# Fitting a Nanobody to a DUF2750 Domain-Containing Protein

The surface this nanobody covers lies on a DUF2750 domain-containing protein from Rhizobiaceae. One part is helical and presents charged and polar side chains around a tryptophan and a glycine. Beside it, loop and strand residues add a phenylalanine, a methionine and some accessible backbone.

Target sequence: MSLVAAHTHAFFNEVTQSGFVWTIRDEAGFPTSTNQSNEAAMPFWSSEIRARRIVDQVPAYRGFIPHKLPVEVFLDRWLQGLEQDNVRVGINWSGVRATGFDIAPADVRRRLHSASTR

Starting nanobody sequence: EVQLVESGGGLVQPGGSLRLSCAASGFDVGYATMYWVRQAPGKGLEWVSEISAYDDTTKYPDSVKGRFTISRDNAKNTLYLQMNSLRPEDTAVYYCAKGLFFLPTGNIQYRGQGTLVTVSS

Backbone model:
Amino acid sequence: MSLVAAHTHAFFNEVTQSGFVWTIRDEAGFPTSTNQSNEAAMPFWSSEIRARRIVDQVPAYRGFIPHKLPVEVFLDRWLQGLEQDNVRVGINWSGVRATGFDIAPADVRRRLHSASTR
Amino acid sequence: EVQLVESGGGLVQPGGSLRLSCAASGFDVGYATMYWVRQAPGKGLEWVSEISAYDDTTKYPDSVKGRFTISRDNAKNTLYLQMNSLRPEDTAVYYCAKGLFFLPTGNIQYRGQGTLVTVSS
Repeated sequence: MSLVAAHTHAFFNEVTQSGFVWTIRDEAGFPTSTNQSNEAAMPFWSSEIRARRIVDQVPAYRGFIPHKLPVEVFLDRWLQGLEQDNVRVGINWSGVRATGFDIAPADVRRRLHSASTR
Repeated sequence: EVQLVESGGGLVQPGGSLRLSCAASGFDVGYATMYWVRQAPGKGLEWVSEISAYDDTTKYPDSVKGRFTISRDNAKNTLYLQMNSLRPEDTAVYYCAKGLFFLPTGNIQYRGQGTLVTVSS
């Protein structure tokens, strides 16, 4: 299992256990990243420590702070808004380049529901 | 197709009140960051209010804070601006606008055609 695949697997397990999701923000709002295909994604982490590592080590995210969400708010409100705006969910991005998988909001919703019913 | 249609503008005396409405279609206002912006004659666009997609928090510049209130009725898919204690400098065309889910202020994706508010004796 690749490191990116391991971080993705951990996201769903850790969120299901804790009931929380993290992103990052500053006074202007929440960041997104756009790939070469003009596809936007907003990053989320399954723990505060994961989010804090990114703000500490990635220069582009200097000055951001972790932002905690109950998983119910994430599922019921944030995924709906991201889907409406065609923004993907960045899953546990890691490393100095903040890389990882981006998943459609509908797929994230499905996988969180599947994990929670075990 | 996204459409925004503003209404409720008109002529009002200084100190008066108006309520503007914005009927939206093609998206759900409850899941979008929504704005009111205005353009006074011969001026650029000025941000007037914001209601956040994330948590329904509202923001206002100092020029209107305490006098203007943004709100929405998700069942009617409608955005409102309550304007109290109106002043001549509030004279402008008022537009409602849809932003992207994330915020920087002024990140407007769509806006309507506007409704004119004139504050004069």

All structures and binding effects described here are computational predictions, not measurements.

In the starting complex, the binder's Tyr31 in CDR1 lies against target Arg77 and Gln80, while Tyr54 in CDR2 meets target Phe30 and Trp78. From CDR3, Phe101 covers target Trp78 and Gly81, and Phe102 meets target Phe30 and Met42. Each mutant is made from, and compared with, the best design so far, called the template.

## 1. Mutant A32Q

Against the template, the A32Q mutant loses heavily on predicted affinity. Ala32 in CDR1 only grazes target Gln84, and with glutamine there the binder cannot be placed reliably. The longer side chain may lack room beside the helix.

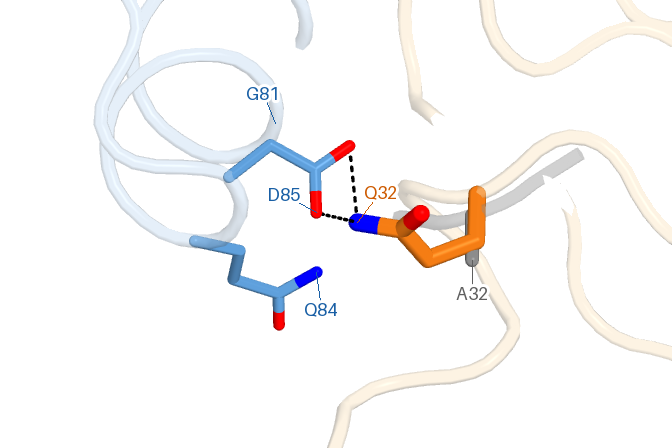
A32Q near target Gly81, Gln84 and Asp85, with the old side chain gray, the new one orange and target residues blue. These views use one predicted model apiece and draw its polar contacts as dashes; the description keeps to bonds found in a majority of the models.

## 2. Mutant Y31R

The Y31R mutant is predicted to perform far worse than the template. Tyr31 rests against target Arg77 and Gln80 and makes a backbone hydrogen bond to Gln84, whereas the mutant yields no dependable complex. Losing the ring probably costs packing, and a positive charge beside Arg77 may add repulsion.

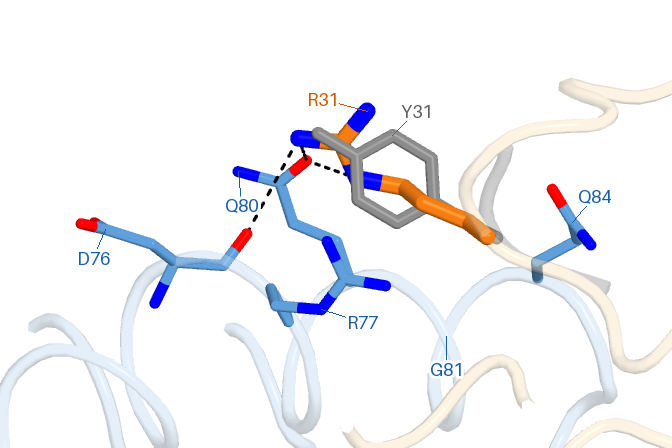
Y31R beside target Arg77, Gln80 and Gln84.

## 3. Mutant S52T

For the binder carrying S52T, modelled association with the target is strongly favored over the template. Ser52 in CDR2 brushes target Arg77, while threonine makes no lasting target contact.

The differences appear elsewhere. Binder Tyr31 gains packing against target Gln84, binder Asp55 forms a salt bridge with target Arg25, and binder Lys59 hydrogen-bonds to the backbone of target Glu27. Binder Asp56 loses its salt bridge to target Arg77, and binder Phe101 leaves target Trp78. Threonine's branched side chain may therefore act indirectly, by adjusting the loop. S52T is carried forward.

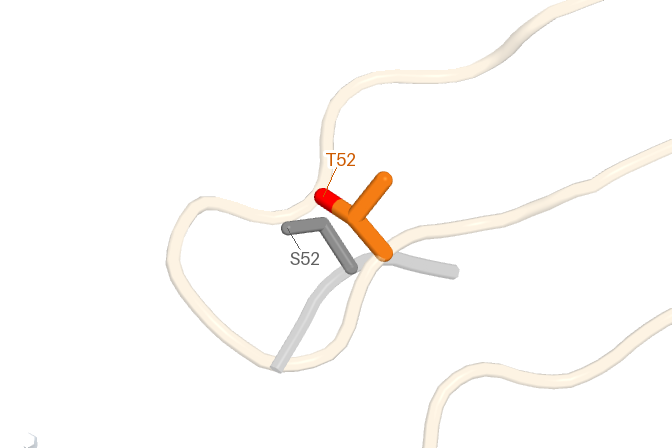
S52T, with no target residue close enough to be drawn.

## 4. Mutant A53D

It would seem that A53D leaves predicted affinity far lower. Ala53 in CDR2 makes a backbone hydrogen bond to target Arg77, but the mutant has no reliable binding arrangement. Although aspartate could in principle pair with arginine, so close a backbone approach may leave little space for it.

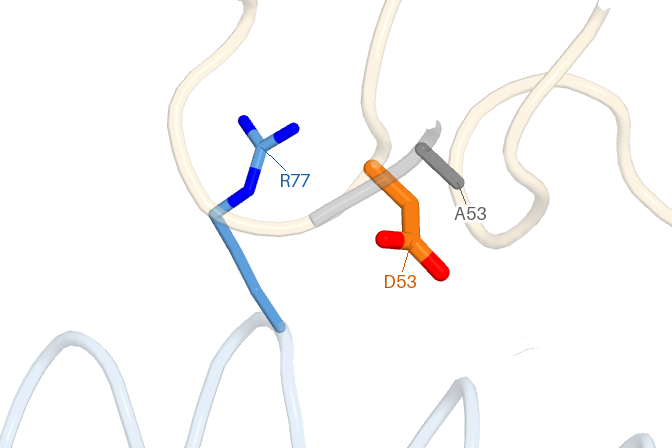
A53D next to target Arg77.

## 5. Mutant A53R

The A53R mutant loses to the template by a wide margin in computed affinity. The backbone hydrogen bond to target Arg77 again gives way to an uncertain complex. Since both charges fare badly, size or the cost of burying a charge is a likelier cause than its sign.

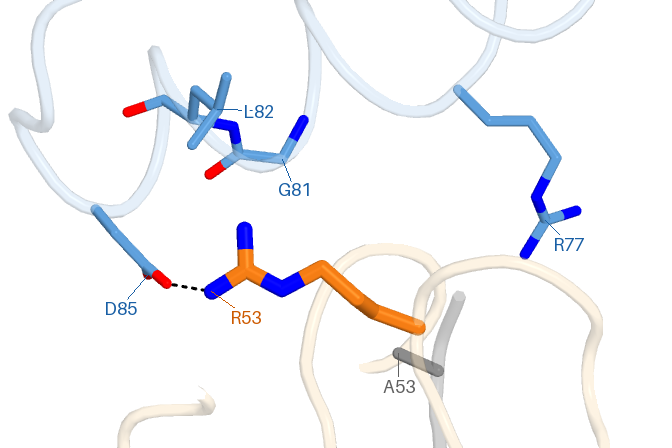
A53R with target Arg77, Gly81, Leu82 and Asp85.

## 6. Mutant Y31L

Against the target, the Y31L mutant is expected to perform worse than the template. Tyr31 spans target Arg77, Gln80 and Gln84, whereas leucine retains only Gln80 and loses the backbone hydrogen bond to Gln84. Among other shifts, the links to target Arg25 and Glu27 disappear, while binder Asp56 regains target Arg77. Leucine is hydrophobic, but apparently cannot replace a broad, flat ring along this helix.

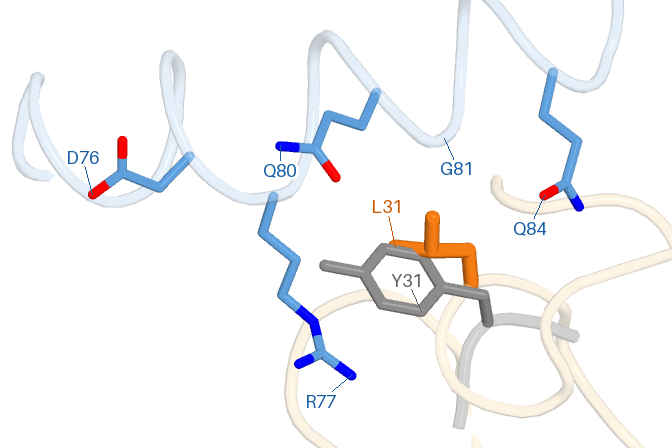
Y31L beside target Arg77, Gln80 and Gln84.

## 7. Mutant A53G, T105G

With A53G and T105G together, predicted association is strongly favored over the template. Gly53 keeps the backbone hydrogen bond to target Arg77, and position 105 in CDR3 has no persistent target contact before or after.

Binder Phe27 and Asp28 gain contacts with target Gln84, and binder Tyr31 shifts its packing from target Gln84 to Gly81. Binder Gly30 and Asp55 lose their links to target Arg77 and Arg25, respectively. Glycine may let the loops settle more closely, although neither change can be credited alone. Both enter the template.

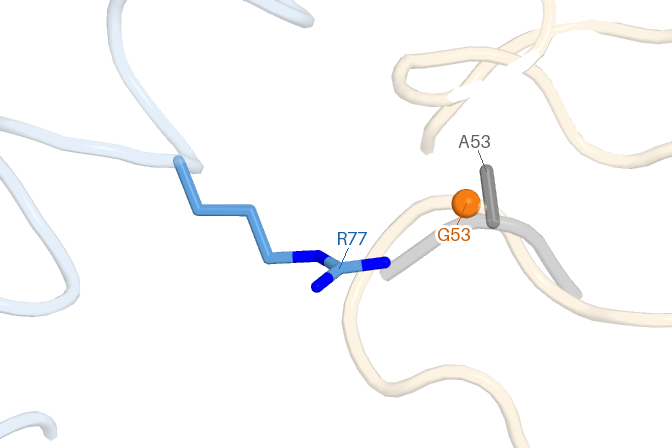
A53G next to target Arg77.

## 8. Mutant G53A, L100I

Combining G53A with L100I appears to leave computed affinity much lower. Ala53 retains the backbone hydrogen bond to target Arg77. In CDR3, Leu100 lies against target Asp85, which isoleucine scarcely reaches. Binder Phe27 and Tyr31 lose packing against target Gln84 and Arg77, respectively, though binder Phe102 gains target Leu82. The restored methyl group, the altered branching at position 100, or both could be responsible.

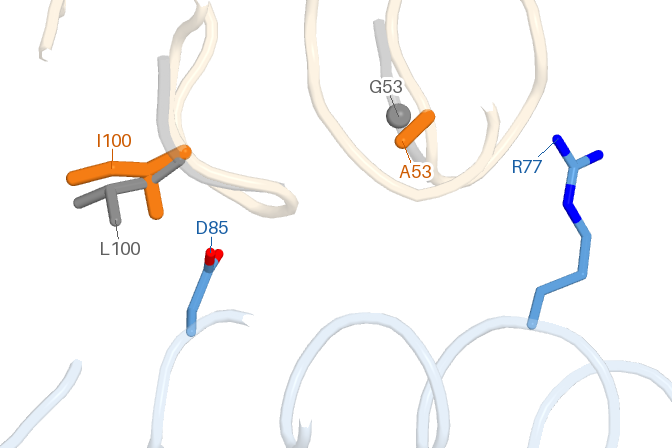
G53A and L100I with target Arg77 and Asp85.

## 9. Mutant G53Y, Y54F

Against the template, the mutant with G53Y and Y54F loses heavily on predicted affinity. Tyr53 keeps the backbone bond to target Arg77, presses against Arg77, Trp78 and Gly81, and hydrogen-bonds to the Trp78 backbone. Phe54 still meets target Phe30 and Trp78 but lacks Tyr54's backbone bond to Arg77.

Other contacts rearrange: binder Phe101 trades target Arg77 for Leu82 and Asp85, binder Tyr31 loses target Gly81, and binder Phe102 loses target Met42. The new ring may displace its neighbors, though the two changes cannot be separated. Added contacts need not mean a better fit.

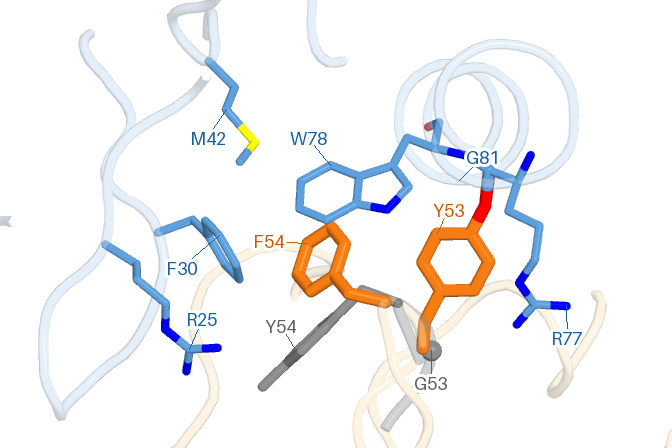
G53Y and Y54F among target Phe30, Arg77, Trp78 and Gly81.

## 10. Mutant P104S

The P104S mutant is predicted to perform better than the template. Pro104 in CDR3 sits against target Ala28 and Gly29, while serine forms a hydrogen bond with Ala28, backbone to backbone. Binder Phe102 gains a similar bond with target Phe30, and binder Tyr54 gains a hydrogen bond to target Arg25.

Unlike proline, serine has a backbone NH and no ring to restrict it, which plausibly helps CDR3 pair with the target loop. P104S joins the template.

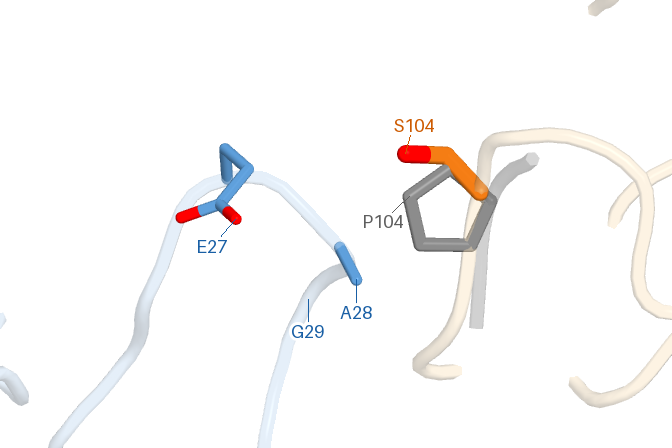
P104S alongside target Glu27, Ala28 and Gly29.

## 11. Mutant Y54E

For the binder carrying Y54E, modelled association is disfavored relative to the template. Glutamate replaces tyrosine's hydrogen bond to target Arg25 with a salt bridge, still touches Phe30 and Trp78, and adds a backbone bond to Arg77. These contacts do not explain the loss. Possibly a carboxylate is costly to desolvate beside aromatic rings.

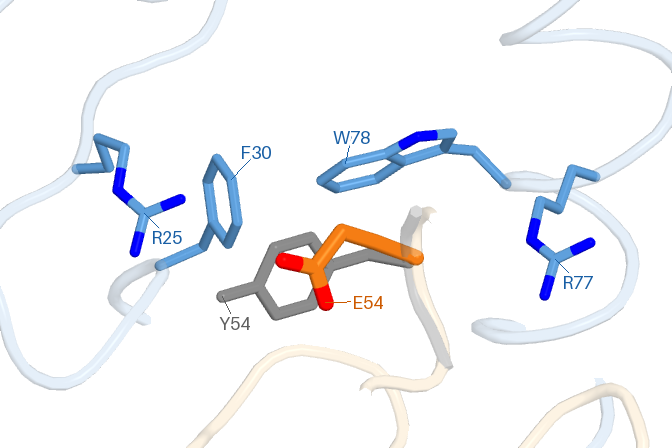
Y54E among target Arg25, Phe30, Arg77 and Trp78.

## 12. Mutant L100K

It would seem that L100K leaves predicted affinity about where it was. Lysine lies against target Asp85 as leucine does, with no salt bridge appearing. Its hydrocarbon stem may simply stand in for leucine. The template keeps Leu100.

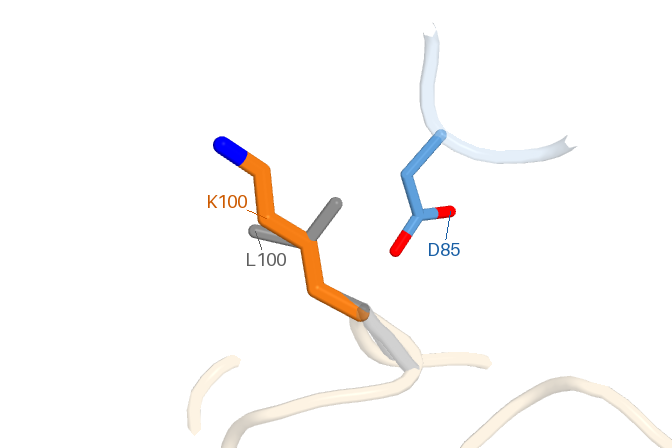
L100K next to target Asp85.

## 13. Mutant T52N, F102Y

The mutant with T52N and F102Y roughly ties with the template on computed affinity. Asn52 brushes target Arg77, where threonine has no stable contact. Tyr102 preserves phenylalanine's backbone bond to target Phe30 and its packing against Phe30, Thr32, Met42, Asp85 and Val87. Either ring seems to fit, although offsetting effects cannot be excluded. Neither change is retained.

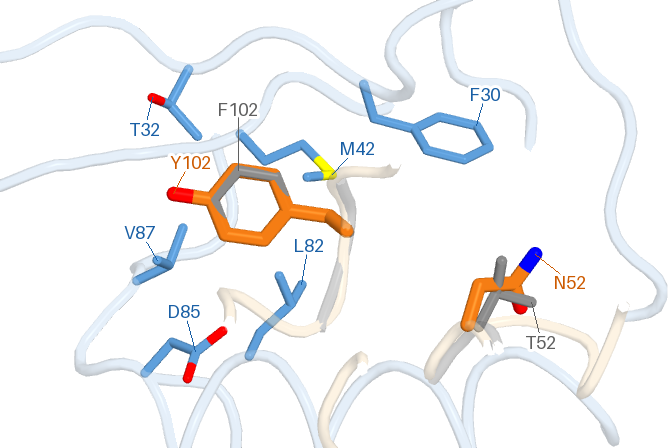
T52N and F102Y, with target Phe30, Thr32, Met42, Asp85 and Val87.

## 14. Mutant D28N

The D28N mutant is expected to perform on par with the template. Both residues at this CDR1 position hydrogen-bond to target Gln84 through the backbone, which probably explains why the charge matters little. Asp28 stays.

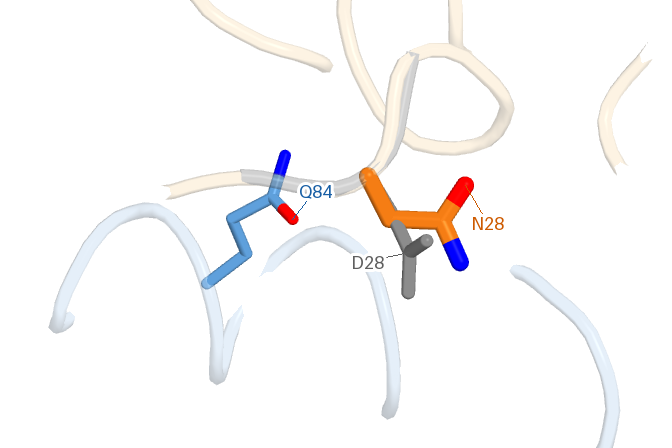
D28N near target Gln84.

## 15. Mutant F27H

With F27H, predicted association is about level with the template. Phe27 in CDR1 now only skims target Gln84, and histidine makes fuller contact with it. This seemingly peripheral gain brings no clear advantage, so Phe27 stays.

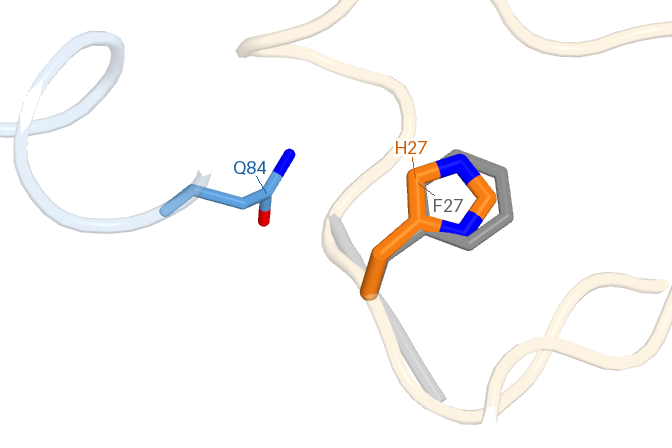
F27H near target Gln84.

## 16. Mutant Y31K, G53E

Together, Y31K and G53E appear to leave computed affinity far lower. In the template, Tyr31 covers target Arg77, Gln80 and Gly81, and Gly53 makes its backbone bond to Arg77. The mutant cannot be positioned with confidence. Removing the ring and crowding position 53 may both contribute, in keeping with the earlier single changes.

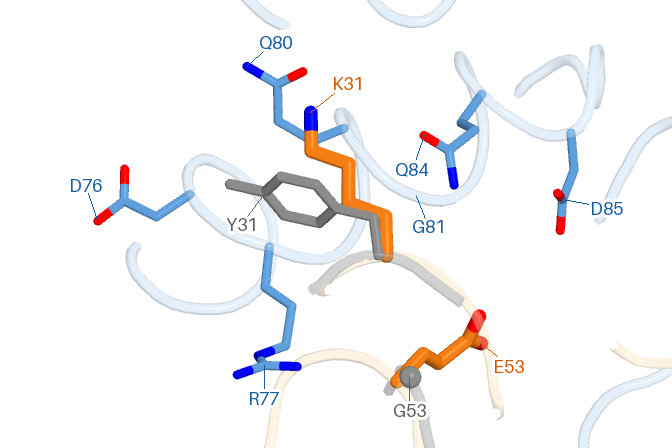
Y31K and G53E laid onto the template's pose, near target Arg77, Gln80, Gly81 and Gln84.

## What the target wants from a binder

The best design overall carries S52T, A53G, P104S and T105G. It ranks far above the start in predicted binding, and its interface is modelled with confidence.

Final nanobody sequence: EVQLVESGGGLVQPGGSLRLSCAASGFDVGYATMYWVRQAPGKGLEWVSEITGYDDTTKYPDSVKGRFTISRDNAKNTLYLQMNSLRPEDTAVYYCAKGLFFLSGGNIQYRGQGTLVTVSS

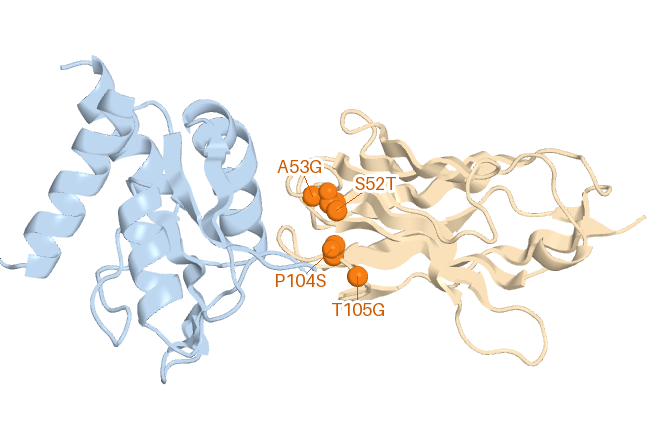
The whole final complex, with the target pale blue, the binder pale orange and side chains that differ from the start as orange spheres.

The predictions favor an interface carried by aromatic side chains. Binder Tyr31 and Phe101 cover the target helix around Arg77 and Gly81, binder Tyr54 meets target Phe30 and Trp78, and binder Phe102 occupies the patch around target Phe30, Met42 and Val87. Salt bridges join binder Asp56 to target Arg77 and binder Lys98 to target Asp85 in the final model, although no mutant tests these binder residues or Phe101.

Around the rings, the predictions favor compact residues that appear to let the backbone approach: threonine over serine at binder position 52, serine over proline at 104, and glycines at 53 and 105, whose benefit is seen only as a pair. Positions 27, 28 and 100 accept histidine, asparagine and lysine, respectively, without gain.

The predictions disfavor bulky or charged side chains at binder position 53 and the nonaromatic replacements tried at 31 and 54. On this surface, preserving ring packing and leaving room for backbone hydrogen bonds is expected to serve better than adding a complementary charge.